Substitutions in a nanobody against a Basidiomycota peptidylprolyl isomerase

Target, a peptidylprolyl isomerase from Basidiomycota (possibly a single domain of it): MAKPGNRVSMRYVGKLQNGSVFDSNTKGRPFSFRLGKGEVIKGWDEGVKGMQVGSERRLTCPPHLAYGKTKLPGIPANSTLIFDVKLLEIK

Starting nanobody, numbered sequentially along the chain: QVQLQESGGGLVQAGGSLRLSCAASGRTSSIYVIGWFRQAPGTEREFVAAIDWSDGSTYYADSVKGRFTISIDKAKNTVYLQMNSLKPEDTAVYYCAAIGRSRGGIYRYYWGQGTQVTVSS

A model of the two together, with the target as the first chain:
Amino acid sequence: MAKPGNRVSMRYVGKLQNGSVFDSNTKGRPFSFRLGKGEVIKGWDEGVKGMQVGSERRLTCPPHLAYGKTKLPGIPANSTLIFDVKLLEIK
Amino acid sequence: QVQLQESGGGLVQAGGSLRLSCAASGRTSSIYVIGWFRQAPGTEREFVAAIDWSDGSTYYADSVKGRFTISIDKAKNTVYLQMNSLKPEDTAVYYCAAIGRSRGGIYRYYWGQGTQVTVSS
């Protein structure tokens, strides 16, 4: 199961609250990061903890667990983001 | 990918000023937003200020608005945080942070090593 400090590999679909997909990783090279180190938004660092390999979760990330006041291409300022994530691998 | 190097921290008396610098290197073309977070002992890392790499839009935490100013020198790939009217509660390790995106990945954070700012009363 995923613990802080592990390097994890993930699939995901990210949506705005209105259902519009702003980003995804559903095939090809998976997205990898070190869990619990702030490499990703806080909602991911908190929400991926305890996942087992092959499991899926829906993470609802209000702005303070996402990108806050800053806007990014495809993500308005102060957005709530919804992610469907799948854990592929723990290293 | 993106490396961030902070400088300019130190000890300053309340009411004083400091200017922090953060030099970015590596794949700086992938940076969308760059700025600062801070962390005092026993607390979570908190947002301080950020600047949009392309259009220069600025964002501030309410606790620093009017006292801190973020700016960027794109020719030097360097962001600055001018901290005025410093208070003891501003004491923290200040981290430069960038939001960028590499192929096949979510918008992610890159972090510097941190620089200590201590404001004495």
């Amino acid at each position: 199961m995923a613990k802080p400090g592990n390097r994890v590999s993930m699939r995901y679909v990210g949506k705005l609250q209105n259902g519009s997909v702003f980003d995804s990783n559903t095939k090809g090279r998976p997205f990898s990061f070190r869990l619990g180190k702030g490499e990703v938004i806080k909602g991911w660092d908190e929400g991926v903890k305890g996942m087992q390999v092959g499991s899926e979760r829906r993470l609802t990330c209000p702005p303070h667990l996402a990108y806050g006041k800053t806007k990014l291409p495809g993500i308005p300022a102060n957005s709530t983001l919804i992610f469907d994530v799948k854990l592929l691998e723990i290293k | 990918q993106v490396q961030l190097q902070e400088s300019g921290g130190g000890l300053v008396q309340a009411g004083g000023s400091l200017r922090l610098s953060c030099a970015a290197s590596g794949r700086t073309s992938s940076i969308y937003v760059i700025g600062w977070f801070r962390q005092a002992p026993g607390t979570e890392r908190e947002f301080v200020a950020a600047i949009d790499w392309s259009d220069g839009s600025t964002y501030y935490a309410d606790s620093v608005k009017g006292r801190f100013t973020i700016s960027i020198d794109k020719a030097k790939n360097t962001v600055y945080l001018q901290m005025n009217s410093l208070k003891p509660e501003d004491t923290a390790v200040y981290y430069c942070a960038a939001i960028g995106r590499s192929r096949g990945g979510i918008y992610r954070y890159y972090w510097g090593q941190g620089t200590q700012v201590t404001v004495s009363s």

All structures and binding effects here are computed predictions, and none comes from an experiment.

1. Arg108Val changes a CDR3 residue that lies against target Glu39 and forms a salt bridge with it. Predicted affinity increases, and this variant becomes the running best. Val108 gives up the charge pair and rests on target Phe31 instead. A salt bridge exposed to water is often worth little, so a compact nonpolar contact may be the better trade in this loop.

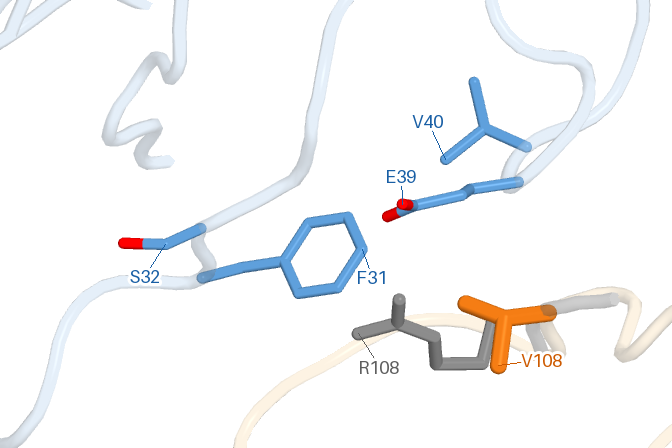
Arg108Val near target Phe31, Ser32, Glu39 and Val40, with the old side chain gray, the new one orange and target residues blue. Here and below, any dashes link polar atoms that lie close in one sampled model; some don't hold up in repeat predictions, and the text doesn't count them.

2. Tyr107Arg replaces a CDR3 ring that nestles among target Tyr67, Leu72, Pro73 and Ile75, with hydrogen bonds to Tyr67 and the Pro73 backbone. Here predicted affinity decreases, so Tyr107 stays. The arginine keeps much of that contact and adds a salt bridge to target Asp23 and a hydrogen bond to the Phe22 backbone, while binder Tyr109 loses target Val40. The new polar bonds probably fail to repay the cost of drawing a charge into hydrophobic surroundings.

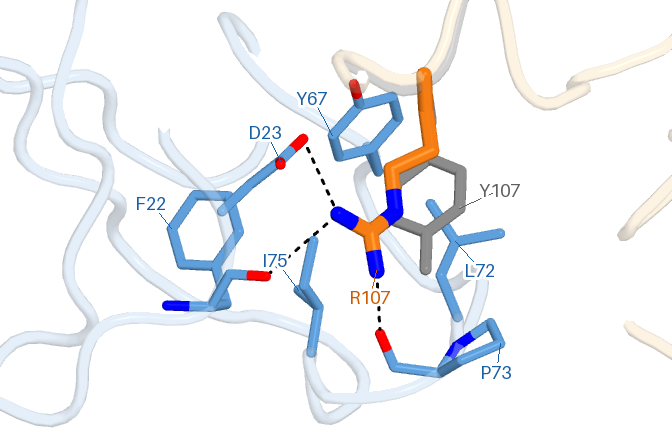
Tyr107Arg with target Phe22, Asp23, Tyr67, Leu72, Pro73 and Ile75.

3. Gly104Asn adds a side chain to a CDR3 residue whose backbone hydrogen bonds to target Asn25. Predicted affinity is essentially unchanged, and the glycine is retained. Asn104 preserves the bond and leans on target Arg29. There seems to be room for a modest polar side chain, but little reward for it.

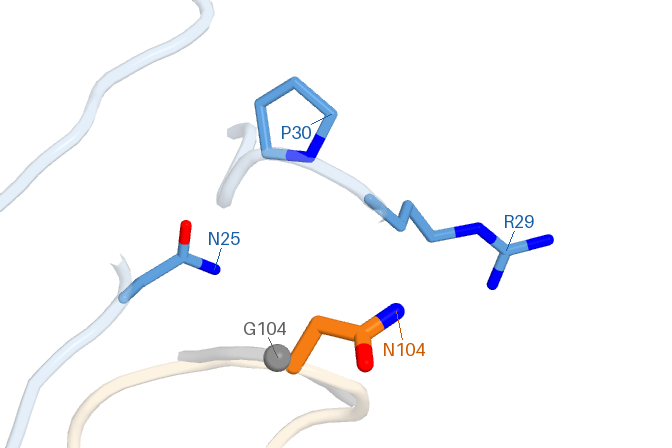
Gly104Asn beside target Asn25, Arg29 and Pro30.

4. Ile106Leu alters the CDR3 residue that sits in a pocket formed by target Tyr12, Phe31, Trp44 and Phe83, its backbone hydrogen bonded to Tyr12. The result is a large decrease in predicted affinity, and the substitution is dropped. No reliable binding pose emerges, so there are no new contacts to read. Leucine is the same size as isoleucine but branches farther from the backbone, which suggests that shape matters here as well as hydrophobicity.

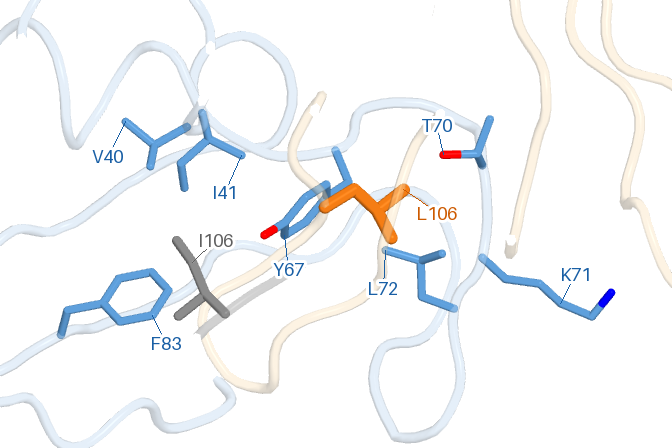
Ile106Leu overlaid on the earlier design's pose, with target Val40, Ile41, Tyr67, Leu72 and Phe83 among the residues drawn.

5. Tyr107Phe removes the hydroxyl from the ring that touches target Tyr67, Leu72, Pro73 and Ile75 and hydrogen bonds to the Pro73 backbone. Predicted affinity holds steady, as does the running best. Phe107 keeps the packing and its own backbone bond to Tyr67, losing only the bond to Pro73. The hydroxyl therefore looks dispensable.

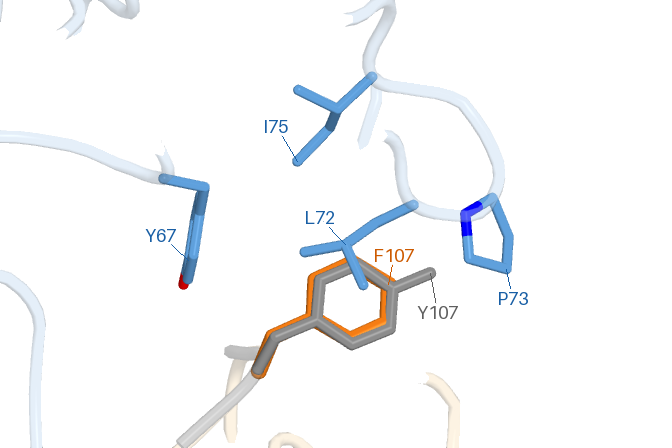
Tyr107Phe among target Tyr67, Leu72, Pro73 and Ile75.

6. Asp52Arg and Arg101Pro come together. Asp52 in CDR2 has no consistent target contact, while Arg101 in CDR3 pairs with target Asp23. Predicted affinity decreases sharply, neither substitution is kept, and the complex cannot be modelled with confidence. Proline removes a salt bridge and may distort CDR3, and Arg52 reverses a charge near the target's lysine-bearing loop. Either could be responsible.

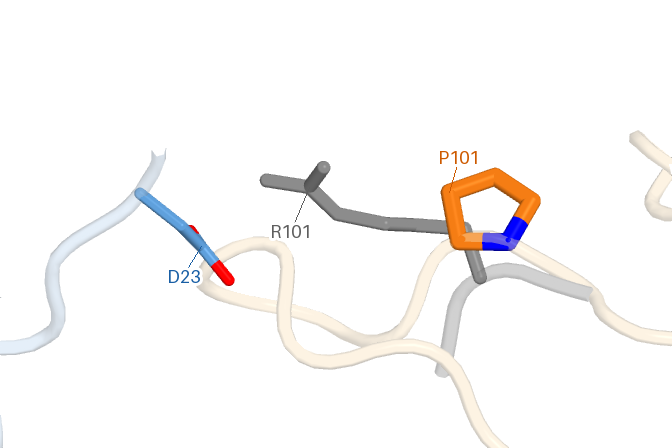
Arg101Pro and target Asp23.

7. Val33Ala trims a CDR1 side chain resting on target Thr70, and Gly104Phe puts a ring on the residue whose backbone bonds to target Asn25. The pair brings a steep decrease in predicted affinity and is discarded. Without a dependable pose, the cause is uncertain. Alanine may leave a gap at Thr70, or phenylalanine may be too bulky for a place that accepts asparagine.

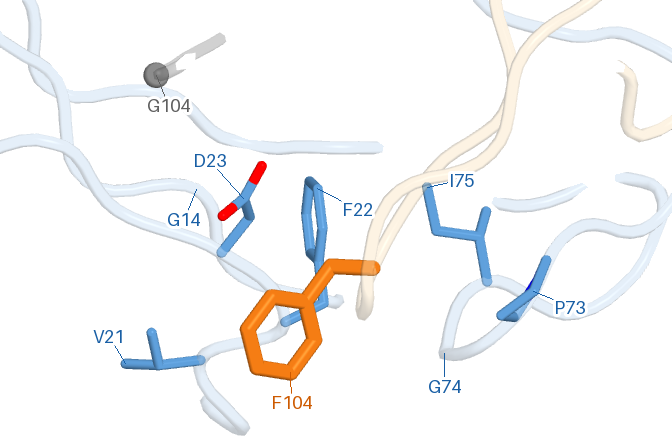
Gly104Phe overlaid on the earlier design's pose, with target Val21, Phe22, Asp23, Pro73 and Ile75 among the residues drawn.

8. Val33Tyr, on its own, enlarges the CDR1 residue that touches target Thr70. Predicted affinity decreases greatly, so the valine remains. The model finds no convincing way to dock this variant. A plausible reading is that the space beside the target's Thr70 to Leu72 stretch fits a small branched side chain and is crowded by an aromatic ring.

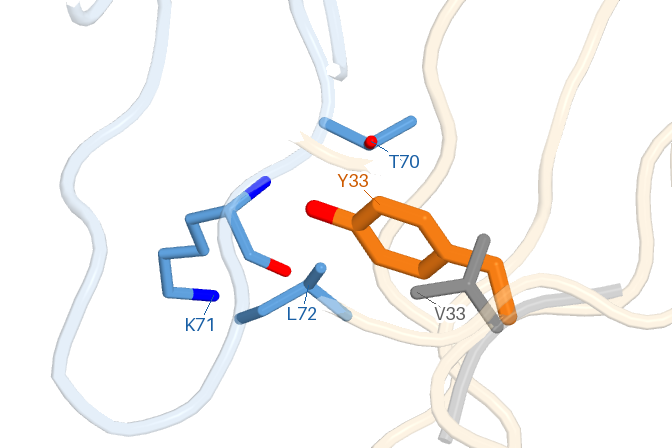
Val33Tyr overlaid on the earlier design's pose, next to target Thr70, Lys71 and Leu72.

9. Tyr107Pro replaces the ring lying on target Tyr67, Leu72, Pro73 and Ile75, while Val108Arg restores the original residue in place of the valine on target Phe31. With both, predicted affinity increases, giving a new running best. Pro107 still packs against Tyr67 and Leu72 and keeps the backbone bond to Tyr67. Arg108 regains its salt bridge to Glu39, and binder Tyr32 and Ile99 pick up contacts with Leu72 and Tyr67, respectively. This design differs from the start only by Pro107, so the gain over the start belongs to the proline, perhaps because it stiffens CDR3 in its bound shape.

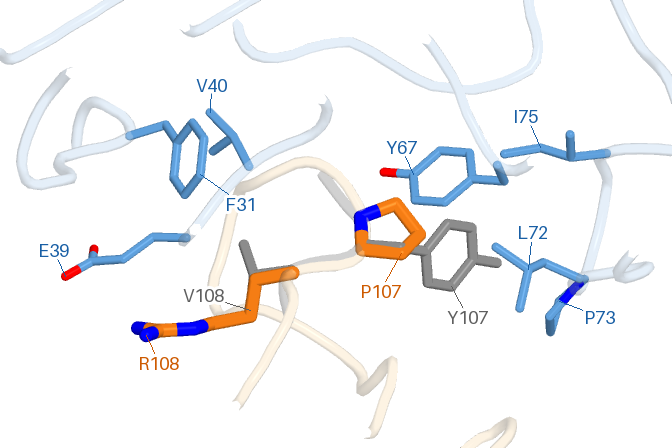
Tyr107Pro and Val108Arg with target Phe31, Glu39, Val40, Tyr67, Leu72, Pro73 and Ile75.

10. Ser102Tyr enlarges a CDR3 residue that only grazes target Phe31, and Ile106Val shortens the side chain held by target Tyr12, Phe31, Val40, Trp44 and Phe83. A large decrease in predicted affinity follows, and the running best stands. Tyr102 finds no stable partner, Val106 no longer reaches Val40 or Phe83, and binder Gly104 and Gly105 lose their backbone bonds to target Asn25 and Tyr12. The loop seems to sit less snugly, though either substitution could cause that.

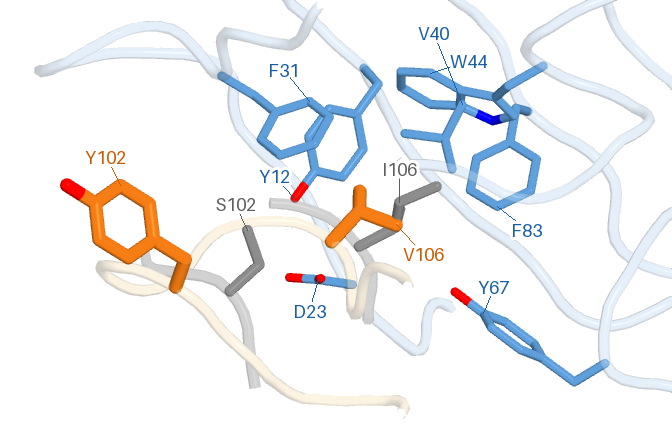
Ile106Val and Ser102Tyr with target Tyr12, Phe31, Val40, Trp44 and Phe83 among the residues drawn.

11. Gly104Arg changes the glycine bonded to target Asn25, and Pro107Leu changes the proline on target Tyr67 and Leu72. Predicted affinity decreases markedly, and both are rejected. Arg104 loses the Asn25 bond and merely brushes target Arg29, a like charge. Leu107 stays on Tyr67 but leaves Leu72, and its backbone now bonds to target Asp23. Binder Gly105 also loses its bond to Tyr12. Together these changes suggest a displaced loop, which a new salt bridge from binder Asp55 to target Lys71 does not offset.

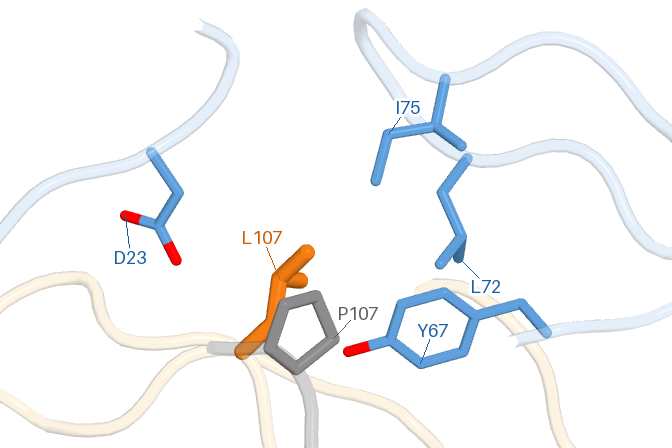
Pro107Leu near target Asp23, Tyr67, Leu72 and Ile75.

12. Asp52Ser replaces a residue in glancing contact with target Lys71, and Ile106Pro replaces the occupant of the target's aromatic pocket. There is no appreciable change in predicted affinity, so the running best is kept. Ser52 makes no lasting contact. Pro106 packs on target Tyr12, Phe31 and Trp44 but loses Val40, Phe83 and the backbone bond to Tyr12. Meanwhile, binder Pro107 gains target Ile75, and Tyr109 bonds to the target Ala66 backbone. Prolyl isomerases recognize proline, so its ring may suit this pocket well enough to make up for the shorter reach.

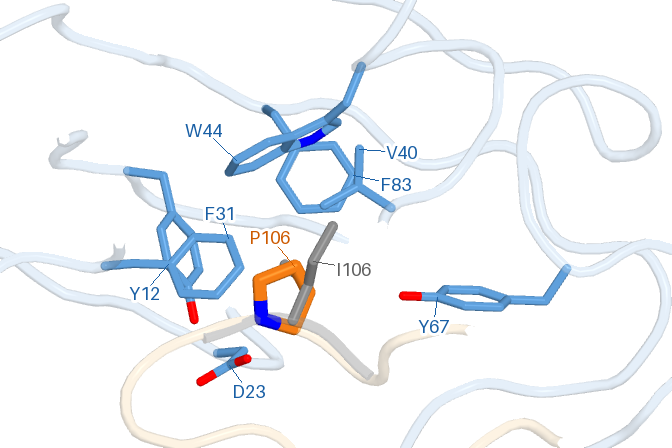
Ile106Pro with target Tyr12, Phe31, Val40, Trp44 and Phe83 among the residues drawn.

13. Ile106Thr and Pro107Thr put hydroxyl groups on the pocket residue and on its neighbor, which packs against target Tyr67 and Leu72. Predicted affinity shows a steep decrease, and neither is carried forward. Thr106 hydrogen bonds to target Tyr12 and packs only on Tyr12 and Phe31, while Thr107 makes just faint contact with Asp23 and Tyr67. Binder Tyr60 and Gly104 lose their backbone bonds to target Lys69 and Asn25. Small polar residues are probably a poor match for this greasy surface, although their separate costs are unknown.

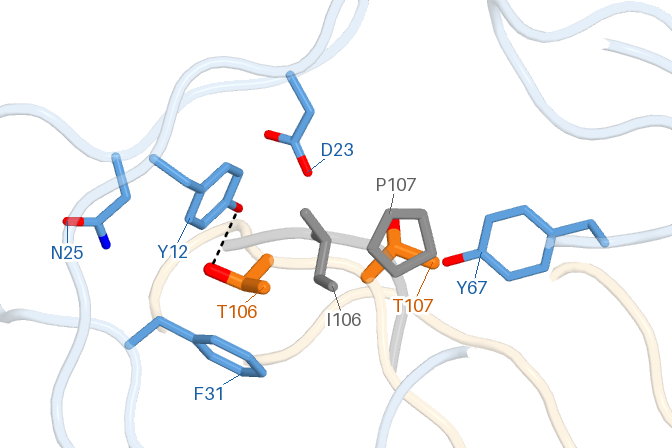
Ile106Thr and Pro107Thr, with the old binder overlaid on the new pose, near target Tyr12, Asp23, Asn25, Phe31 and Tyr67.

14. Ile99Ala cuts back a CDR3 side chain on target Tyr67 and Leu72, alongside Ile106Leu in the aromatic pocket. Again predicted affinity decreases heavily, with no trustworthy pose, and the variant is set aside. Leu106 alone did the same in variant 4, so this result says little about Ala99, even though losing its hydrophobic packing could add to the damage.

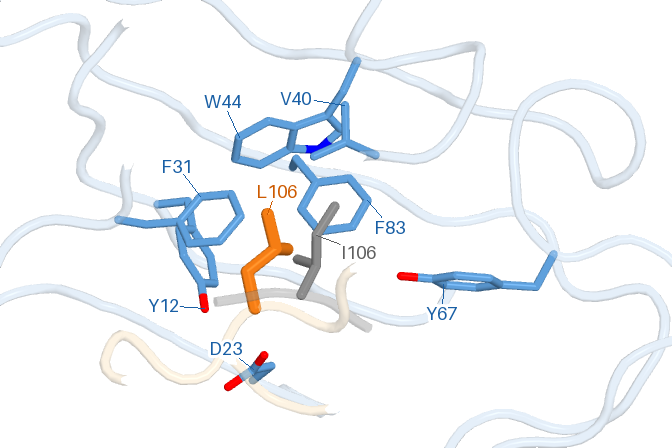
Ile106Leu with target Tyr12, Phe31, Val40, Trp44 and Phe83 among the residues drawn.

15. Tyr59Thr shrinks a CDR2 residue lying across target Lys69 and Thr70, and Arg108Lys swaps the cation paired with target Glu39. Predicted affinity stays about level, leaving the running best in place. Thr59 keeps only the Lys69 contact, while binder Ile99 picks up Thr70. Lys108 retains the salt bridge and touches target Phe31, but it also approaches the like charge of target Arg7. Both positions appear tolerant, unless opposing effects are cancelling.

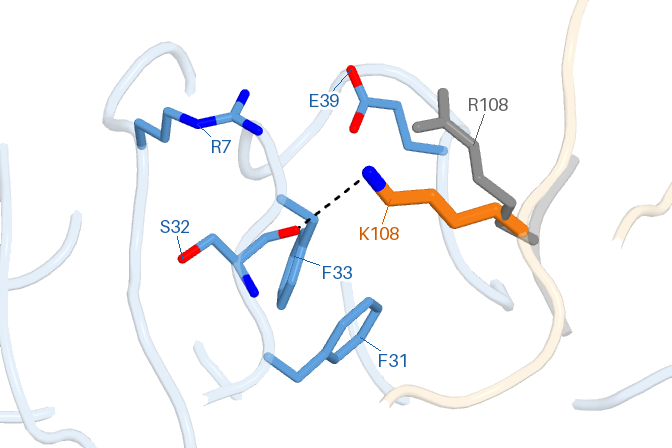
Arg108Lys near target Arg7, Phe31, Ser32, Phe33 and Glu39.

16. Tyr59Asp puts an acid in place of the ring on target Lys69 and Thr70, together with Ile106Leu in the pocket. The decrease in predicted affinity is large, and neither is adopted. Asp59 forms a salt bridge with Lys69, but binder Tyr60 and Asp62 lose their bonds to that lysine, so the new pair may simply displace existing ones. Leu106 touches the pocket's aromatic residues, yet its Val40 contact is gone, as is the bond from binder Gly105 to target Tyr12. Given its earlier showing, leucine is a likely contributor.

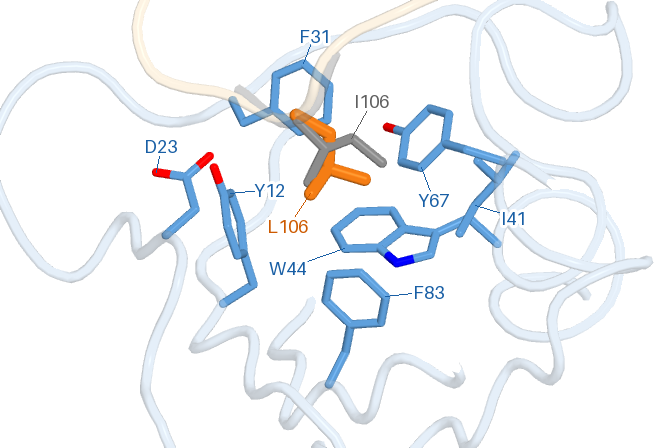
Ile106Leu with target Tyr12, Phe31, Ile41, Trp44 and Phe83 among the residues drawn.

17. Tyr59Val reduces the side chain on target Lys69 and Thr70. Tyr109Phe takes the hydroxyl off a CDR3 residue that packs on target Ile41 and Tyr67 and bonds backbone to backbone with Glu39. Predicted affinity increases, and both substitutions enter the running best. Val59 keeps the Lys69 contact, and Phe109 holds its predecessor's contacts while adding packing on Glu39 and Val40. Binder Asp52 and Asp55 now form salt bridges with target Lys71. The less polar ring may settle more closely, and the smaller residue 59 may let CDR2 shift toward Lys71, but neither substitution is tested alone.

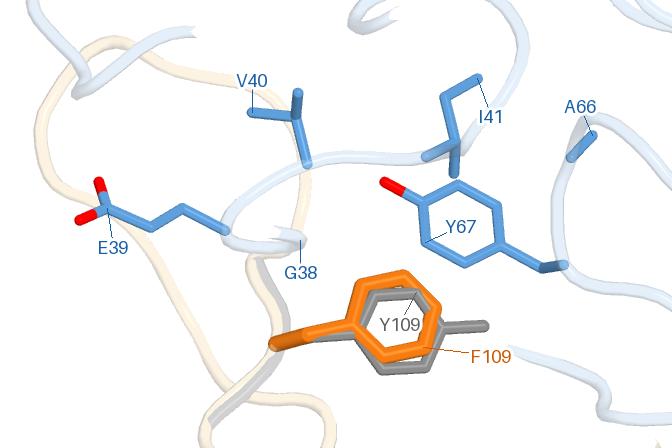
Tyr109Phe among target Gly38, Glu39, Val40, Ile41, Ala66 and Tyr67.

18. Val33His changes the CDR1 residue on target Thr70, and Gly105Asp changes the CDR3 glycine whose backbone bonds to target Tyr12. Predicted affinity decreases substantially, so the running best is unchanged. His33 keeps Thr70 and adds packing and a hydrogen bond at target Lys71. Asp105 touches target Phe31 but loses the Tyr12 bond, and binder Gly104, Ile106 and Arg108 lose their hydrogen bond to Asn25, contact with Val40 and packing on Glu39, respectively. A charge at the pocket's rim may unseat CDR3, though a ring at position 33 was also costly in variant 8.

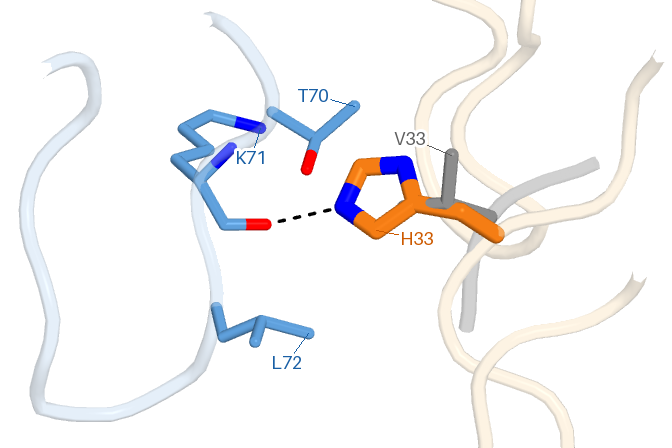
Val33His beside target Thr70, Lys71 and Leu72.

The best design overall is variant 17, which differs from the start by Tyr59Val, Tyr107Pro and Tyr109Phe. Its predicted affinity is far higher than that of the start, and its interface is modelled with confidence.

Final sequence: QVQLQESGGGLVQAGGSLRLSCAASGRTSSIYVIGWFRQAPGTEREFVAAIDWSDGSTVYADSVKGRFTISIDKAKNTVYLQMNSLKPEDTAVYYCAAIGRSRGGIPRFYWGQGTQVTVSS

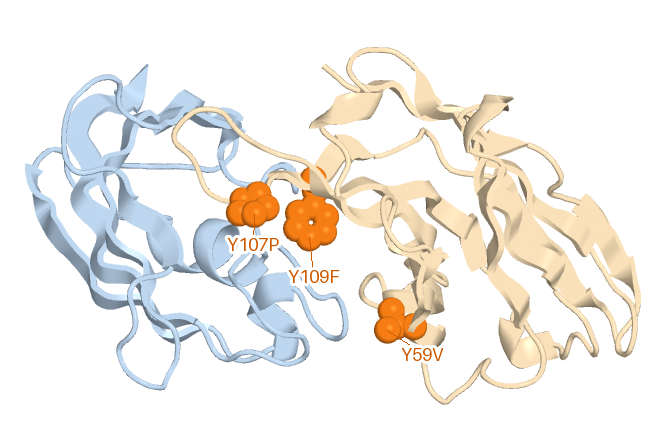
The whole final complex, with the target pale blue, the binder pale orange and the side chains that differ from the start as orange spheres.

For this target, the predictions favor a CDR3 with a closely fitted hydrophobic core. Binder position 106 fills the pocket of target Tyr12, Phe31, Val40, Trp44 and Phe83. Isoleucine suits it, and proline is tolerated in the one pairing tried. Position 107 does best as proline against target Tyr67 and Leu72, a patch shared with binder Ile99. Position 109 carries an aromatic ring against target Val40, Ile41 and Tyr67, with phenylalanine in the best design. Binder Gly104 and Gly105 supply backbone bonds to target Asn25 and Tyr12, although asparagine also serves at 104.

Around this core, the predictions favor valine at binder position 33 against target Thr70, allow a small residue at 59, and place binder Asp52, Asp55 and Asp62 opposite target Lys71 and Lys69. Position 108 is more forgiving: arginine or lysine can pair with target Glu39, and valine works when 107 is tyrosine.

The clearest things to avoid are leucine at 106, tyrosine at 33 and arginine at 107, each of which decreases predicted affinity by itself. Bulky residues at 104, aspartate at 105, valine at 106 and threonine at 106 or 107 are suspect too, but they appear only in paired substitutions. An added salt bridge is unlikely to help if it comes at the expense of the loop's packing and backbone hydrogen bonds.